# An antibody against a lysozyme inhibitor

A glutamate sat in a loop of the target, beside a phenylalanine, and both chains of the starting antibody Fv converged on it. The target was a lysozyme inhibitor from Rhodobacterales. Nobody measured binding here: every structure and outcome came from a predictive model.

Target sequence: MMRLALIPLLATLPLAAQAEEAAFTCRFTAECYEQEACGESTFTLTADLANERIATEFGDLIVVAVKREPGIKTLFATGEGAEYLMSVTPQGARLSSQLNKGPEVLTYFGACEGAFE

Starting design: VH: DVQLQESGPSLVKPSQTLSLTCSVTGDSIKSGAWSWIRKFPGNRLEYMGYVDFKGITAYNPSLKSRISITRDTSKNQYYLDLNSVTTEDTATYYCANGGRAYWGQGTLVTVSA VL: DIVLTQSPATLSVTPGNSVSLSCRASQSVYSFLHWYQQKSHESPRLLIKYADERASGIPSRFRGRGRGTRFRLSINSVETEDFGMYFCQQSSRSPLTFGGGTKLEIK

Predicted complex (target, then binder):
Amino acid sequence: MMRLALIPLLATLPLAAQAEEAAFTCRFTAECYEQEACGESTFTLTADLANERIATEFGDLIVVAVKREPGIKTLFATGEGAEYLMSVTPQGARLSSQLNKGPEVLTYFGACEGAFE
Amino acid sequence: DVQLQESGPSLVKPSQTLSLTCSVTGDSIKSGAWSWIRKFPGNRLEYMGYVDFKGITAYNPSLKSRISITRDTSKNQYYLDLNSVTTEDTATYYCANGGRAYWGQGTLVTVSA
Amino acid sequence: DIVLTQSPATLSVTPGNSVSLSCRASQSVYSFLHWYQQKSHESPRLLIKYADERASGIPSRFRGRGRGTRFRLSINSVETEDFGMYFCQQSSRSPLTFGGGTKLEIK
């Protein structure tokens, strides 16, 4: 078994491992504006972390940074007049949208498919 | 520069399928989202739907049973198919990127017997 | 669907004067309201995104404001190239919807 020889190589290939990530899709079912009561949402997005892009119905976002840990990805993206923080786990996702000409925040609650393979 | 251009027939008979092509240059449809919008006589605009780089689509519910948006990334083109058209589908059809900052020139499609 | 109601339907103005166009949403769209210009025989041109952010290349005489359900587009010192149709569009909820438009014409 050559498993011991592979462990050091994986530790030395951070960029290559990131480039292999599959695109994943998120659907949000609730959205909350500031301190107001939350409402239903149909917002969806498709994240392509390998190409540092997120496609949404209202435009593309640029991924600026990703923090990868076992069982959770947290990312920062920008575009379309806002800054975005998203956390994704196998059980759900949270997206915070901070408007550039705020301060105003819109928070989305949902889940993603395909983020952990 | 990103440019979009619609092409297809200008006349379609009722009950047929309206099929249009959007050719994209200056950007790749392997990234982002790509949409179709139409403008009826009388200046009413209707968002029809989009396709994204993974092939995920979302359609206006008013068109869901009749509309299909597909893509061919090797040609950098995406397509609109609208089935079972009637004279009420007569409109100028536009393709646009997801943020709608770039639009094609538009193509008038007339549905007439 | 979110209905956007634009008023007035037609606005006549002498070049050099200033105007203001209204867009009212049937429910809150927060700041997700955009403005387009469409001149005769042209495609729509994005003017303002997210209520008040001018799109690339748009002159500073175009200014947007509003949030929630009430939005306005102002054009200071209207120029002859500004005549045409103006549409608002919301992106807070699917399906995306447009207003019925305001025609800006020479007085």
């Amino acid at each position: 078994m050559m498993r011991l020889a592979l462990i050091p190589l994986l530790a030395t290939l951070p960029l290559a491992a990131q480039a292999e990530e599959a695109a994943f899709t998120c659907r949000f079912t609730a959205e909350c504006y500031e301190q107001e009561a939350c409402g239903e949402s149909t917002f969806t997005l498709t994240a392509d972390l390998a190409n540092e892009r997120i496609a949404t119905e209202f435009g593309d976002l640029i991924v600026v940074a990703v923090k990868r840990e076992p069982g959770i990805k947290t990312l920062f993206a920008t575009g379309e007049g806002a800054e975005y923080l998203m956390s994704v786990t196998p059980q759900g996702a949270r997206l915070s949208s901070q408007l550039n000409k705020g301060p105003e925040v819109l928070t989305y609650f949902g889940a993603c498919e395909g983020a952990f393979e | 520069d990103v440019q979009l251009q619609e092409s297809g027939p200008s006349l379609v008979k009722p009950s047929q399928t309206l099929s249009l092509t959007c050719s994209v240059t200056g950007d790749s449809i392997k990234s982002g989202a790509w949409s179709w919008i139409r403008k009826f006589p009388g200046n009413r605009l209707e968002y029809m739907g989009y396709v994204d780089f993974k092939g995920i689509t979302a359609y206006n519910p008013s068109l869901k049973s009749r509309i299909s948006i597909t893509r061919d990334t090797s040609k950098n083109q995406y397509y609109l198919d609208l089935n079972s058209v009637t004279t009420e589908d007569t409109a100028t059809y536009y393709c646009a990127n997801g943020g709608r900052a770039y639009w094609g020139q538009g193509t008038l499609v007339t549905v007439s017997a | 669907d979110i209905v956007l109601t634009q008023s007035p339907a037609t606005l006549s103005v002498t070049p050099g004067n200033s105007v203001s166009l209204s867009c009212r949403a049937s429910q809150s769209v927060y700041s997700f309201l955009h403005w387009y210009q469409q001149k005769s025989h042209e495609s729509p041109r994005l003017l303002i995104k997210y209520a008040d952010e001018r799109a690339s290349g748009i002159p500073s005489r175009f200014r947007g404001r509003g949030r929630g359900t009430r939005f306005r587009l102002s054009i200071n010192s209207v120029e002859t190239e500004d005549f045409g149709m103006y549409f608002c569009q919301q992106s807070s909820r699917s399906p995306l919807t447009f207003g019925g438009g305001t025609k800006l014409e020479i007085k």

That glutamate was Glu57. To one side, the heavy chain covered the strands bearing Thr46 and Asp48; to the other, the light chain reached Leu99, Lys101 and Glu104. Antibody residues are marked heavy or light, all others belong to the target, and numbering is sequential along each chain. Each mutant was compared with the template, the best design up to that point.

## Light CDR3 and its neighbours at Glu57

We begin with light serine 94 to tyrosine, where the serine had only grazed Thr42 and Glu57. The mutant was far inferior by the score. The model could not place the complex with confidence; perhaps the ring was too bulky for the space.

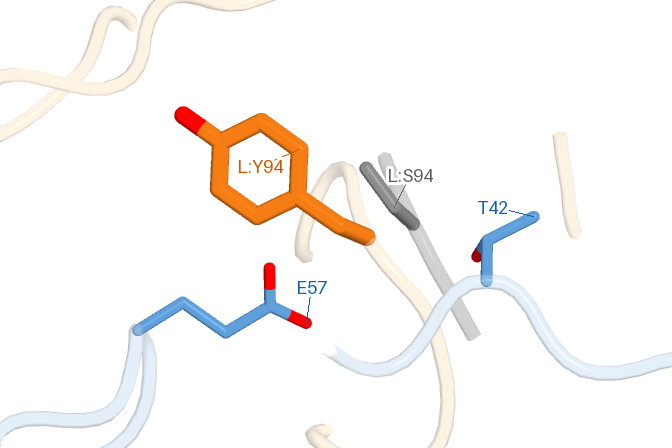
Light serine 94 to tyrosine near Thr42 and Glu57, with the old side chain gray, the new one orange and target residues blue. Throughout, dashed lines are the polar contacts of just the one model drawn; the text counts only contacts that most of the models share.

Light serine 91 to arginine changed a residue resting against Phe58. Computed binding went up sharply, and this became the template. The arginine kept that contact and added a hydrogen bond to the Phe58 backbone. Its reach and positive charge plausibly suited this acidic neighbourhood.

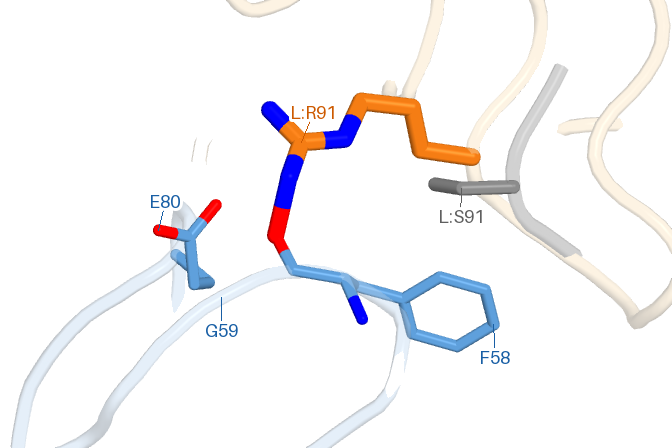
Light serine 91 to arginine, with Phe58, Gly59 and Glu80.

Light leucine 96 to isoleucine reshaped a side chain lying against Glu57 and Phe58. It scored below the template. Both contacts survived and its backbone gained a hydrogen bond to Glu57, so the contacts did not explain the drop.

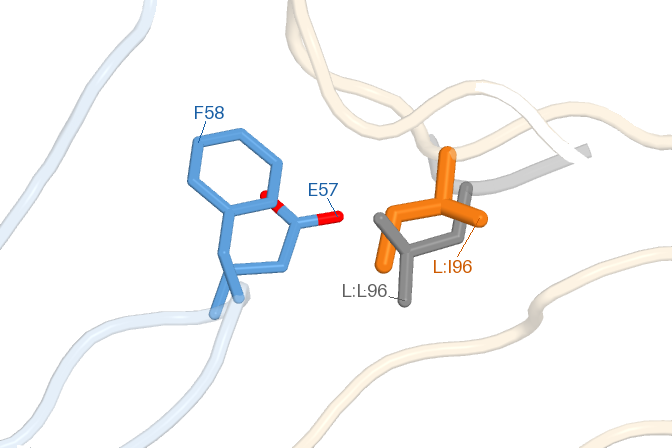
Light leucine 96 to isoleucine, with Glu57 and Phe58.

Heavy tyrosine 50 to histidine came with light glutamate 53 to glutamine; the tyrosine had leaned on Glu57, and the glutamate had brushed Lys101. The pair was much less likely to bind, by the model. Both contacts persisted, and light Arg93 now touched Glu31. Losing a negative charge near Lys101 may have mattered, but neither swap was isolated.

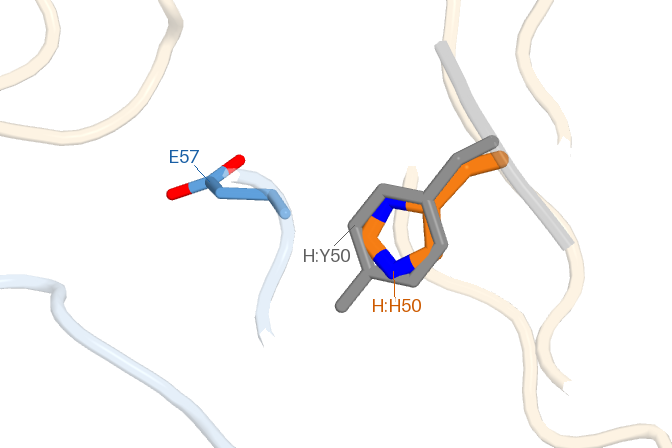
Heavy tyrosine 50 to histidine, with Glu57.

Light arginine 91 to glutamine replaced the residue that had bonded to the Phe58 backbone. This was predicted to be very harmful. Glutamine still touched Phe58 but lost the hydrogen bond, suggesting that in this template a shorter, neutral side chain could not stand in.

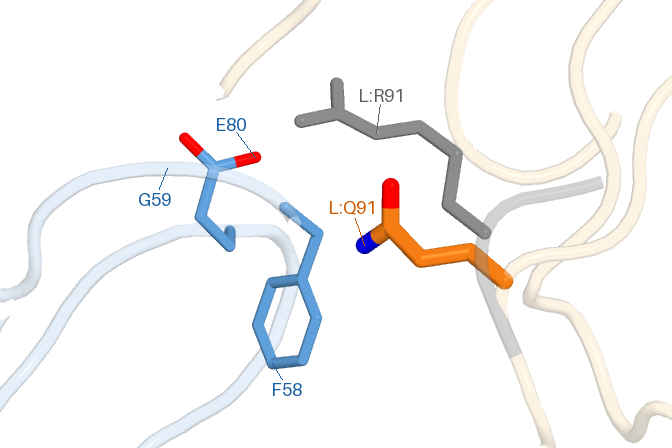
Light arginine 91 to glutamine, with Phe58, Gly59 and Glu80.

## Around the Glu57 to Asp60 stretch

Heavy serine 31 to alanine removed a hydroxyl from a residue skimming Arg53 and Asp60. Computed binding went down. Alanine made no lasting contact, so even a glancing polar group may have been useful beside those charges.

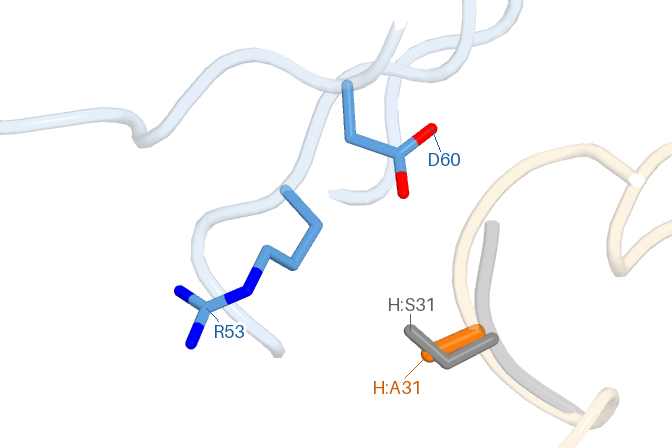
Heavy serine 31 to alanine, with Arg53 and Asp60.

Heavy glycine 98 to valine added a side chain in CDR3, where glycine had faintly touched Glu57, Phe58 and Gly59. The mutant was superior by the score and became the template. Valine itself only grazed Glu57, but heavy Tyr50 bonded to the Thr44 backbone, light Tyr30 reached Glu104, and light Arg93 bonded to Tyr33. A stiffer loop may have seated the whole antibody differently.

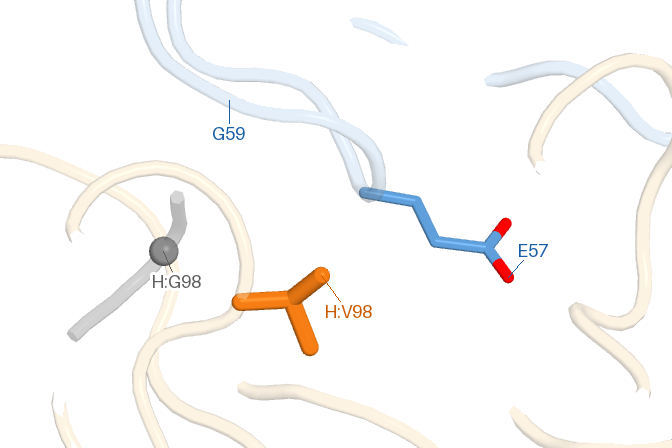
Heavy glycine 98 to valine, with Glu57 and Gly59.

Light serine 94 to isoleucine gave up what was by then a hydrogen bond to Glu57. It scored about level with the template, which was retained. Isoleucine lay against Phe43 and Glu57, perhaps repaying the bond with nonpolar contact. Light Arg91, which had acquired a salt bridge to Glu80, bonded to that residue's backbone instead.

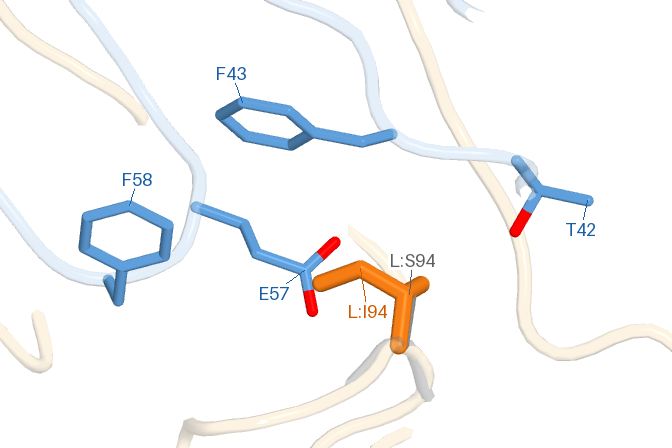
Light serine 94 to isoleucine, with Thr42, Phe43, Glu57 and Phe58.

Heavy isoleucine 56 to valine, at a contact with Thr25, was combined with light leucine 96 to isoleucine, at Glu57 and Phe58. Together they were predicted to be helpful, and both entered the template. Their own contacts were unchanged, but the backbone of heavy Thr57 gained a hydrogen bond to Arg27. The smaller valine may have let that loop settle closer, although it was never tested alone.

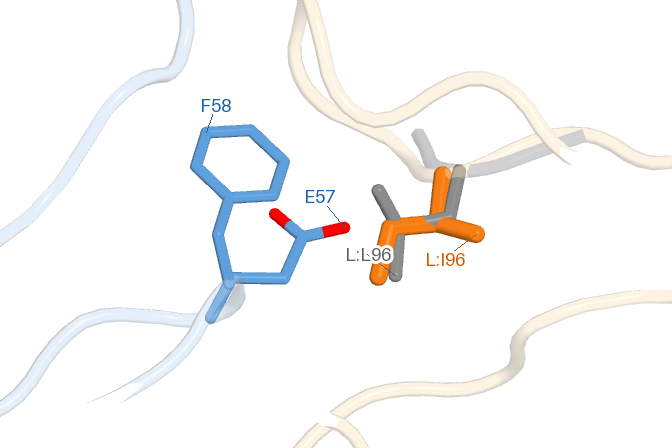
Light leucine 96 to isoleucine, with Glu57 and Phe58.

## Heavy CDR1 and CDR2, with light CDR3

Heavy phenylalanine 53 to valine accompanied light arginine 93 to glutamate. The ring had covered Ala23, Thr46, Asp48 and Ala55, while the arginine had made a salt bridge to Glu31 and a hydrogen bond to Tyr33. Computed binding fell steeply. Valine scarcely reached its patch, and glutamate merely brushed Phe58. Lost packing and repulsion from Glu31 were both plausible causes.

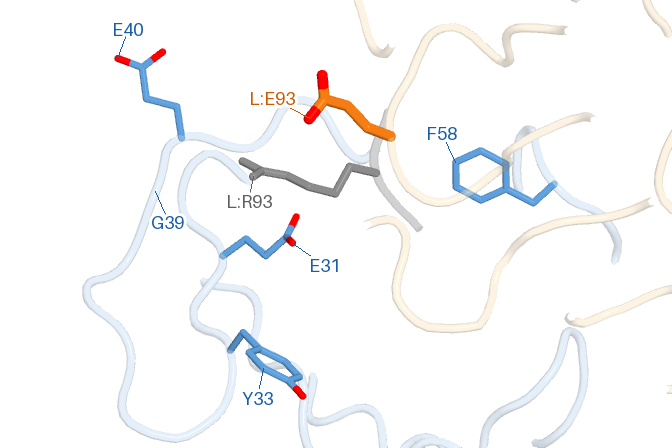
Light arginine 93 to glutamate, with Glu31, Tyr33 and Phe58.

Heavy glycine 32 to tyrosine put a ring where there had been faint contact with Ala55 and Asp60. The mutant was inferior by the score. The tyrosine met Asp60 and bonded to it through its backbone, but the heavy chain lost its bonds to Thr44 and Arg27. The added bulk probably shifted heavy CDR2.

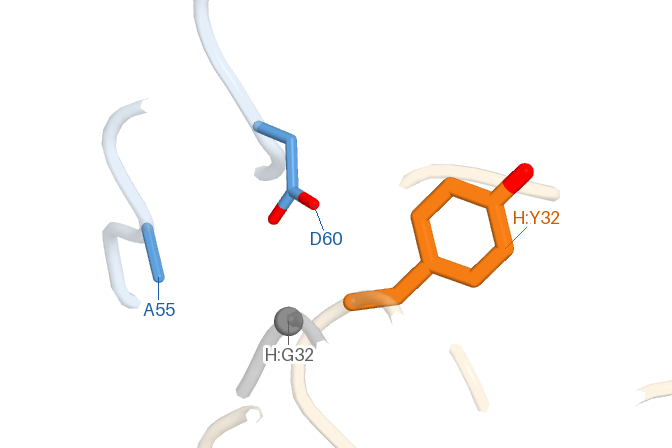
Heavy glycine 32 to tyrosine, with Ala55 and Asp60.

Heavy tyrosine 50 to serine removed a ring that touched Glu57 and bonded to the Thr44 backbone. This was predicted to be harmless, though no gain, so tyrosine stayed. Serine hardly reached Glu57, but heavy Tyr47 formed a hydrogen bond to it and heavy Val98 met Phe58, apparently compensating.

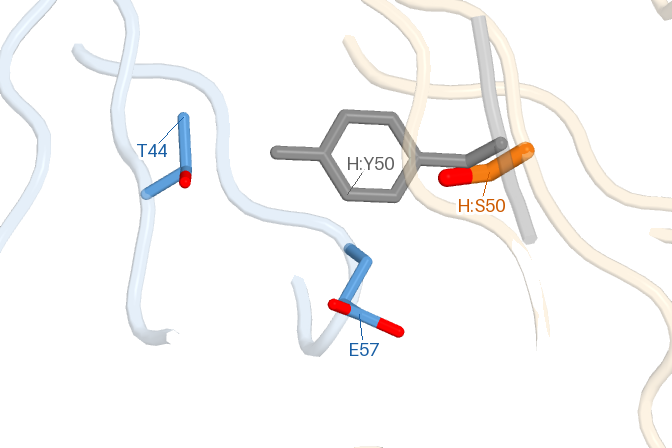
Heavy tyrosine 50 to serine, with Thr44 and Glu57.

Heavy valine 56 to arginine lengthened the residue on Thr25. The mutant scored far below the template. Arginine still touched Thr25, but the bond from heavy Thr57 to Arg27 disappeared. A long, positive side chain was probably unwelcome so near the target's own arginine.

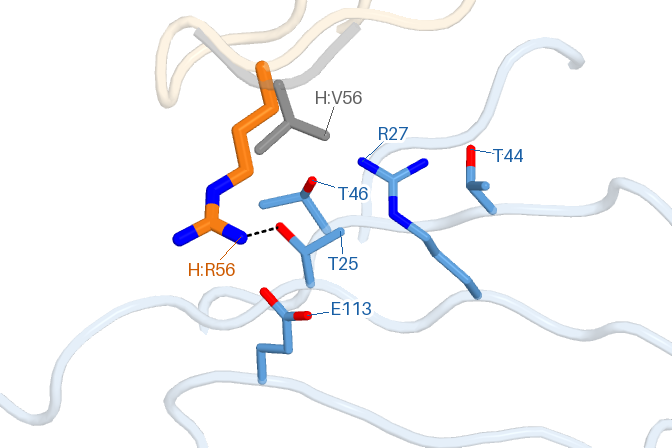
Heavy valine 56 to arginine, with Thr25, Arg27 and Thr44.

## The light-chain loops

Light serine 94 to threonine altered a residue hydrogen-bonded to Glu57 and, through its backbone, to Thr42. Computed binding held steady, and serine was kept. Threonine touched both without those bonds, again suggesting tolerance for modest side chains.

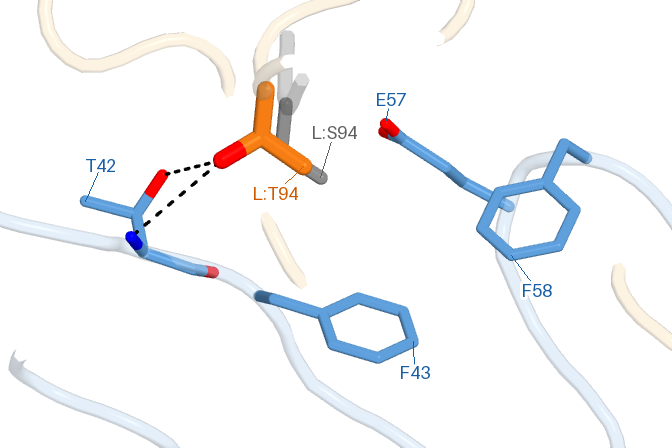
Light serine 94 to threonine, with Thr42, Phe43, Glu57 and Phe58.

Light arginine 91 to serine was paired with light serine 94 to glycine. The arginine had touched Phe58 and bridged to Glu80; the serine had bonded to Thr42 and Glu57. The pair was about as likely to bind, by the model, and was not adopted. Only the Phe58 contact remained firm, so the contacts did not explain the tie. The arginine may have mattered less in this template, or glycine may have offset its loss.

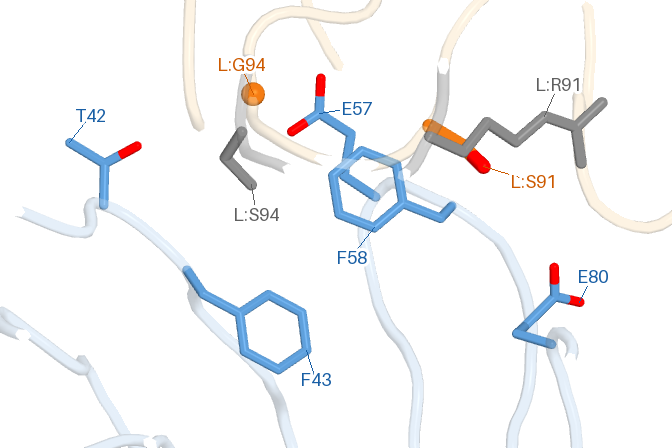
Light serine 94 to glycine and light arginine 91 to serine, with Thr42, Glu57, Phe58 and Glu80.

Light tyrosine 50 to histidine changed a residue that lay on Glu80 and Gly81 and bonded to Glu80 and Lys101. The swap was predicted to be neutral, leaving the template unchanged. Histidine kept the Lys101 bond and found the Glu80 backbone, so a smaller polar ring seemed sufficient.

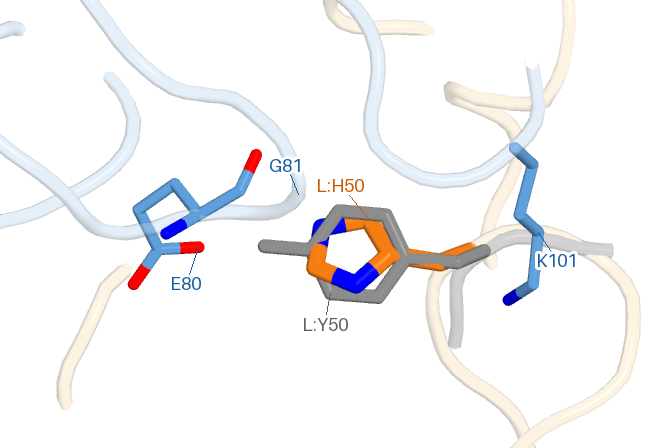
Light tyrosine 50 to histidine, with Glu80, Gly81 and Lys101.

Light tyrosine 30 to histidine came with light phenylalanine 32 to tryptophan. The tyrosine had spanned Tyr33, Leu99, Glu104 and Leu106; the phenylalanine had touched Gly81 and Leu99. The mutant was inferior by the score. Histidine retained only Tyr33 and Leu99, while tryptophan traded Gly81 for Leu106. The original rings perhaps fitted this leucine patch better as a pair.

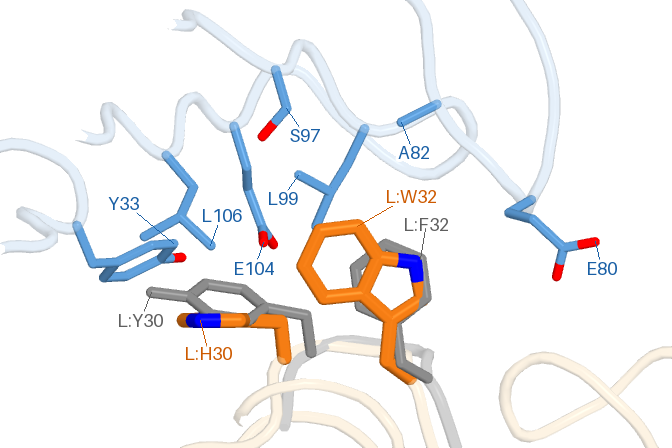
Light phenylalanine 32 to tryptophan and light tyrosine 30 to histidine, with Tyr33, Leu99, Glu104 and Leu106.

Light arginine 93 to phenylalanine replaced the partner of Glu31 and Tyr33. Computed binding went down. The ring touched Glu31 but made neither the salt bridge nor the hydrogen bond, suggesting that this spot rewarded charge and polarity over bulk.

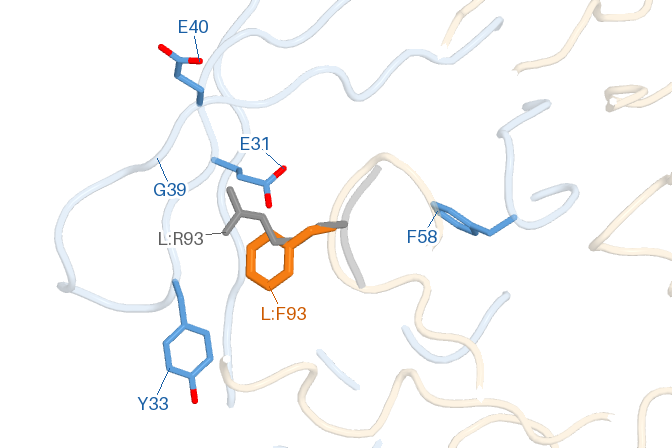
Light arginine 93 to phenylalanine, with Glu31, Tyr33 and Phe58.

## What the site favored

The best design carried heavy isoleucine 56 to valine, heavy glycine 98 to valine, light serine 91 to arginine and light leucine 96 to isoleucine. It scored far above the start, with a confidently predicted interface.

Final design: VH: DVQLQESGPSLVKPSQTLSLTCSVTGDSIKSGAWSWIRKFPGNRLEYMGYVDFKGVTAYNPSLKSRISITRDTSKNQYYLDLNSVTTEDTATYYCANVGRAYWGQGTLVTVSA VL: DIVLTQSPATLSVTPGNSVSLSCRASQSVYSFLHWYQQKSHESPRLLIKYADERASGIPSRFRGRGRGTRFRLSINSVETEDFGMYFCQQRSRSPITFGGGTKLEIK

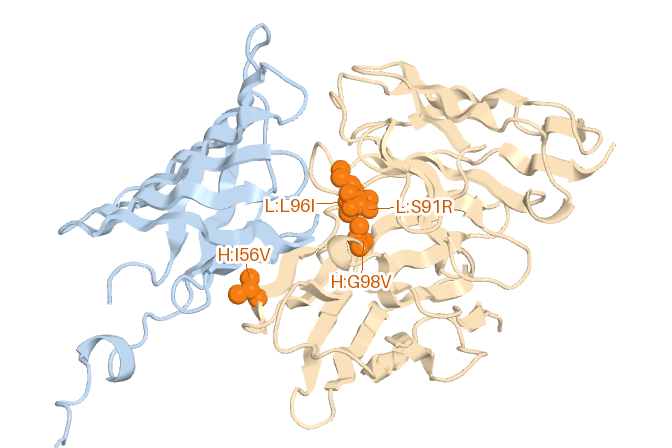
The final complex, with the target pale blue, the antibody pale orange and the changed side chains as orange spheres.

The predictions favored enclosing Glu57 and Phe58 with heavy Tyr47 and light Arg91, Ser94 and Ile96, with valine at heavy 98 nearby. Around that core, they favored complementary charges: light Arg93 at Glu31, light Arg67 at Glu104, heavy Arg100 at Asp60, and light Asp52 and Glu53 at Lys101. Arginine at light 91 also paired with Glu80, though its value seemed to depend on context.

The flanks suited aromatic rings, with heavy Phe53 over Ala55 and Thr46, and light Tyr30 and Phe32 over Leu99, although these were only changed in pairs. Thr25 suited a compact nonpolar residue at heavy 56, and heavy 31 did better with its hydroxyl. Position 50 of each chain tolerated a smaller residue, and light 94 accepted modest ones. The model disfavored tyrosine at light 94 or heavy 32, arginine at heavy 56, glutamine at light 91, and removing the positive charge facing Glu31.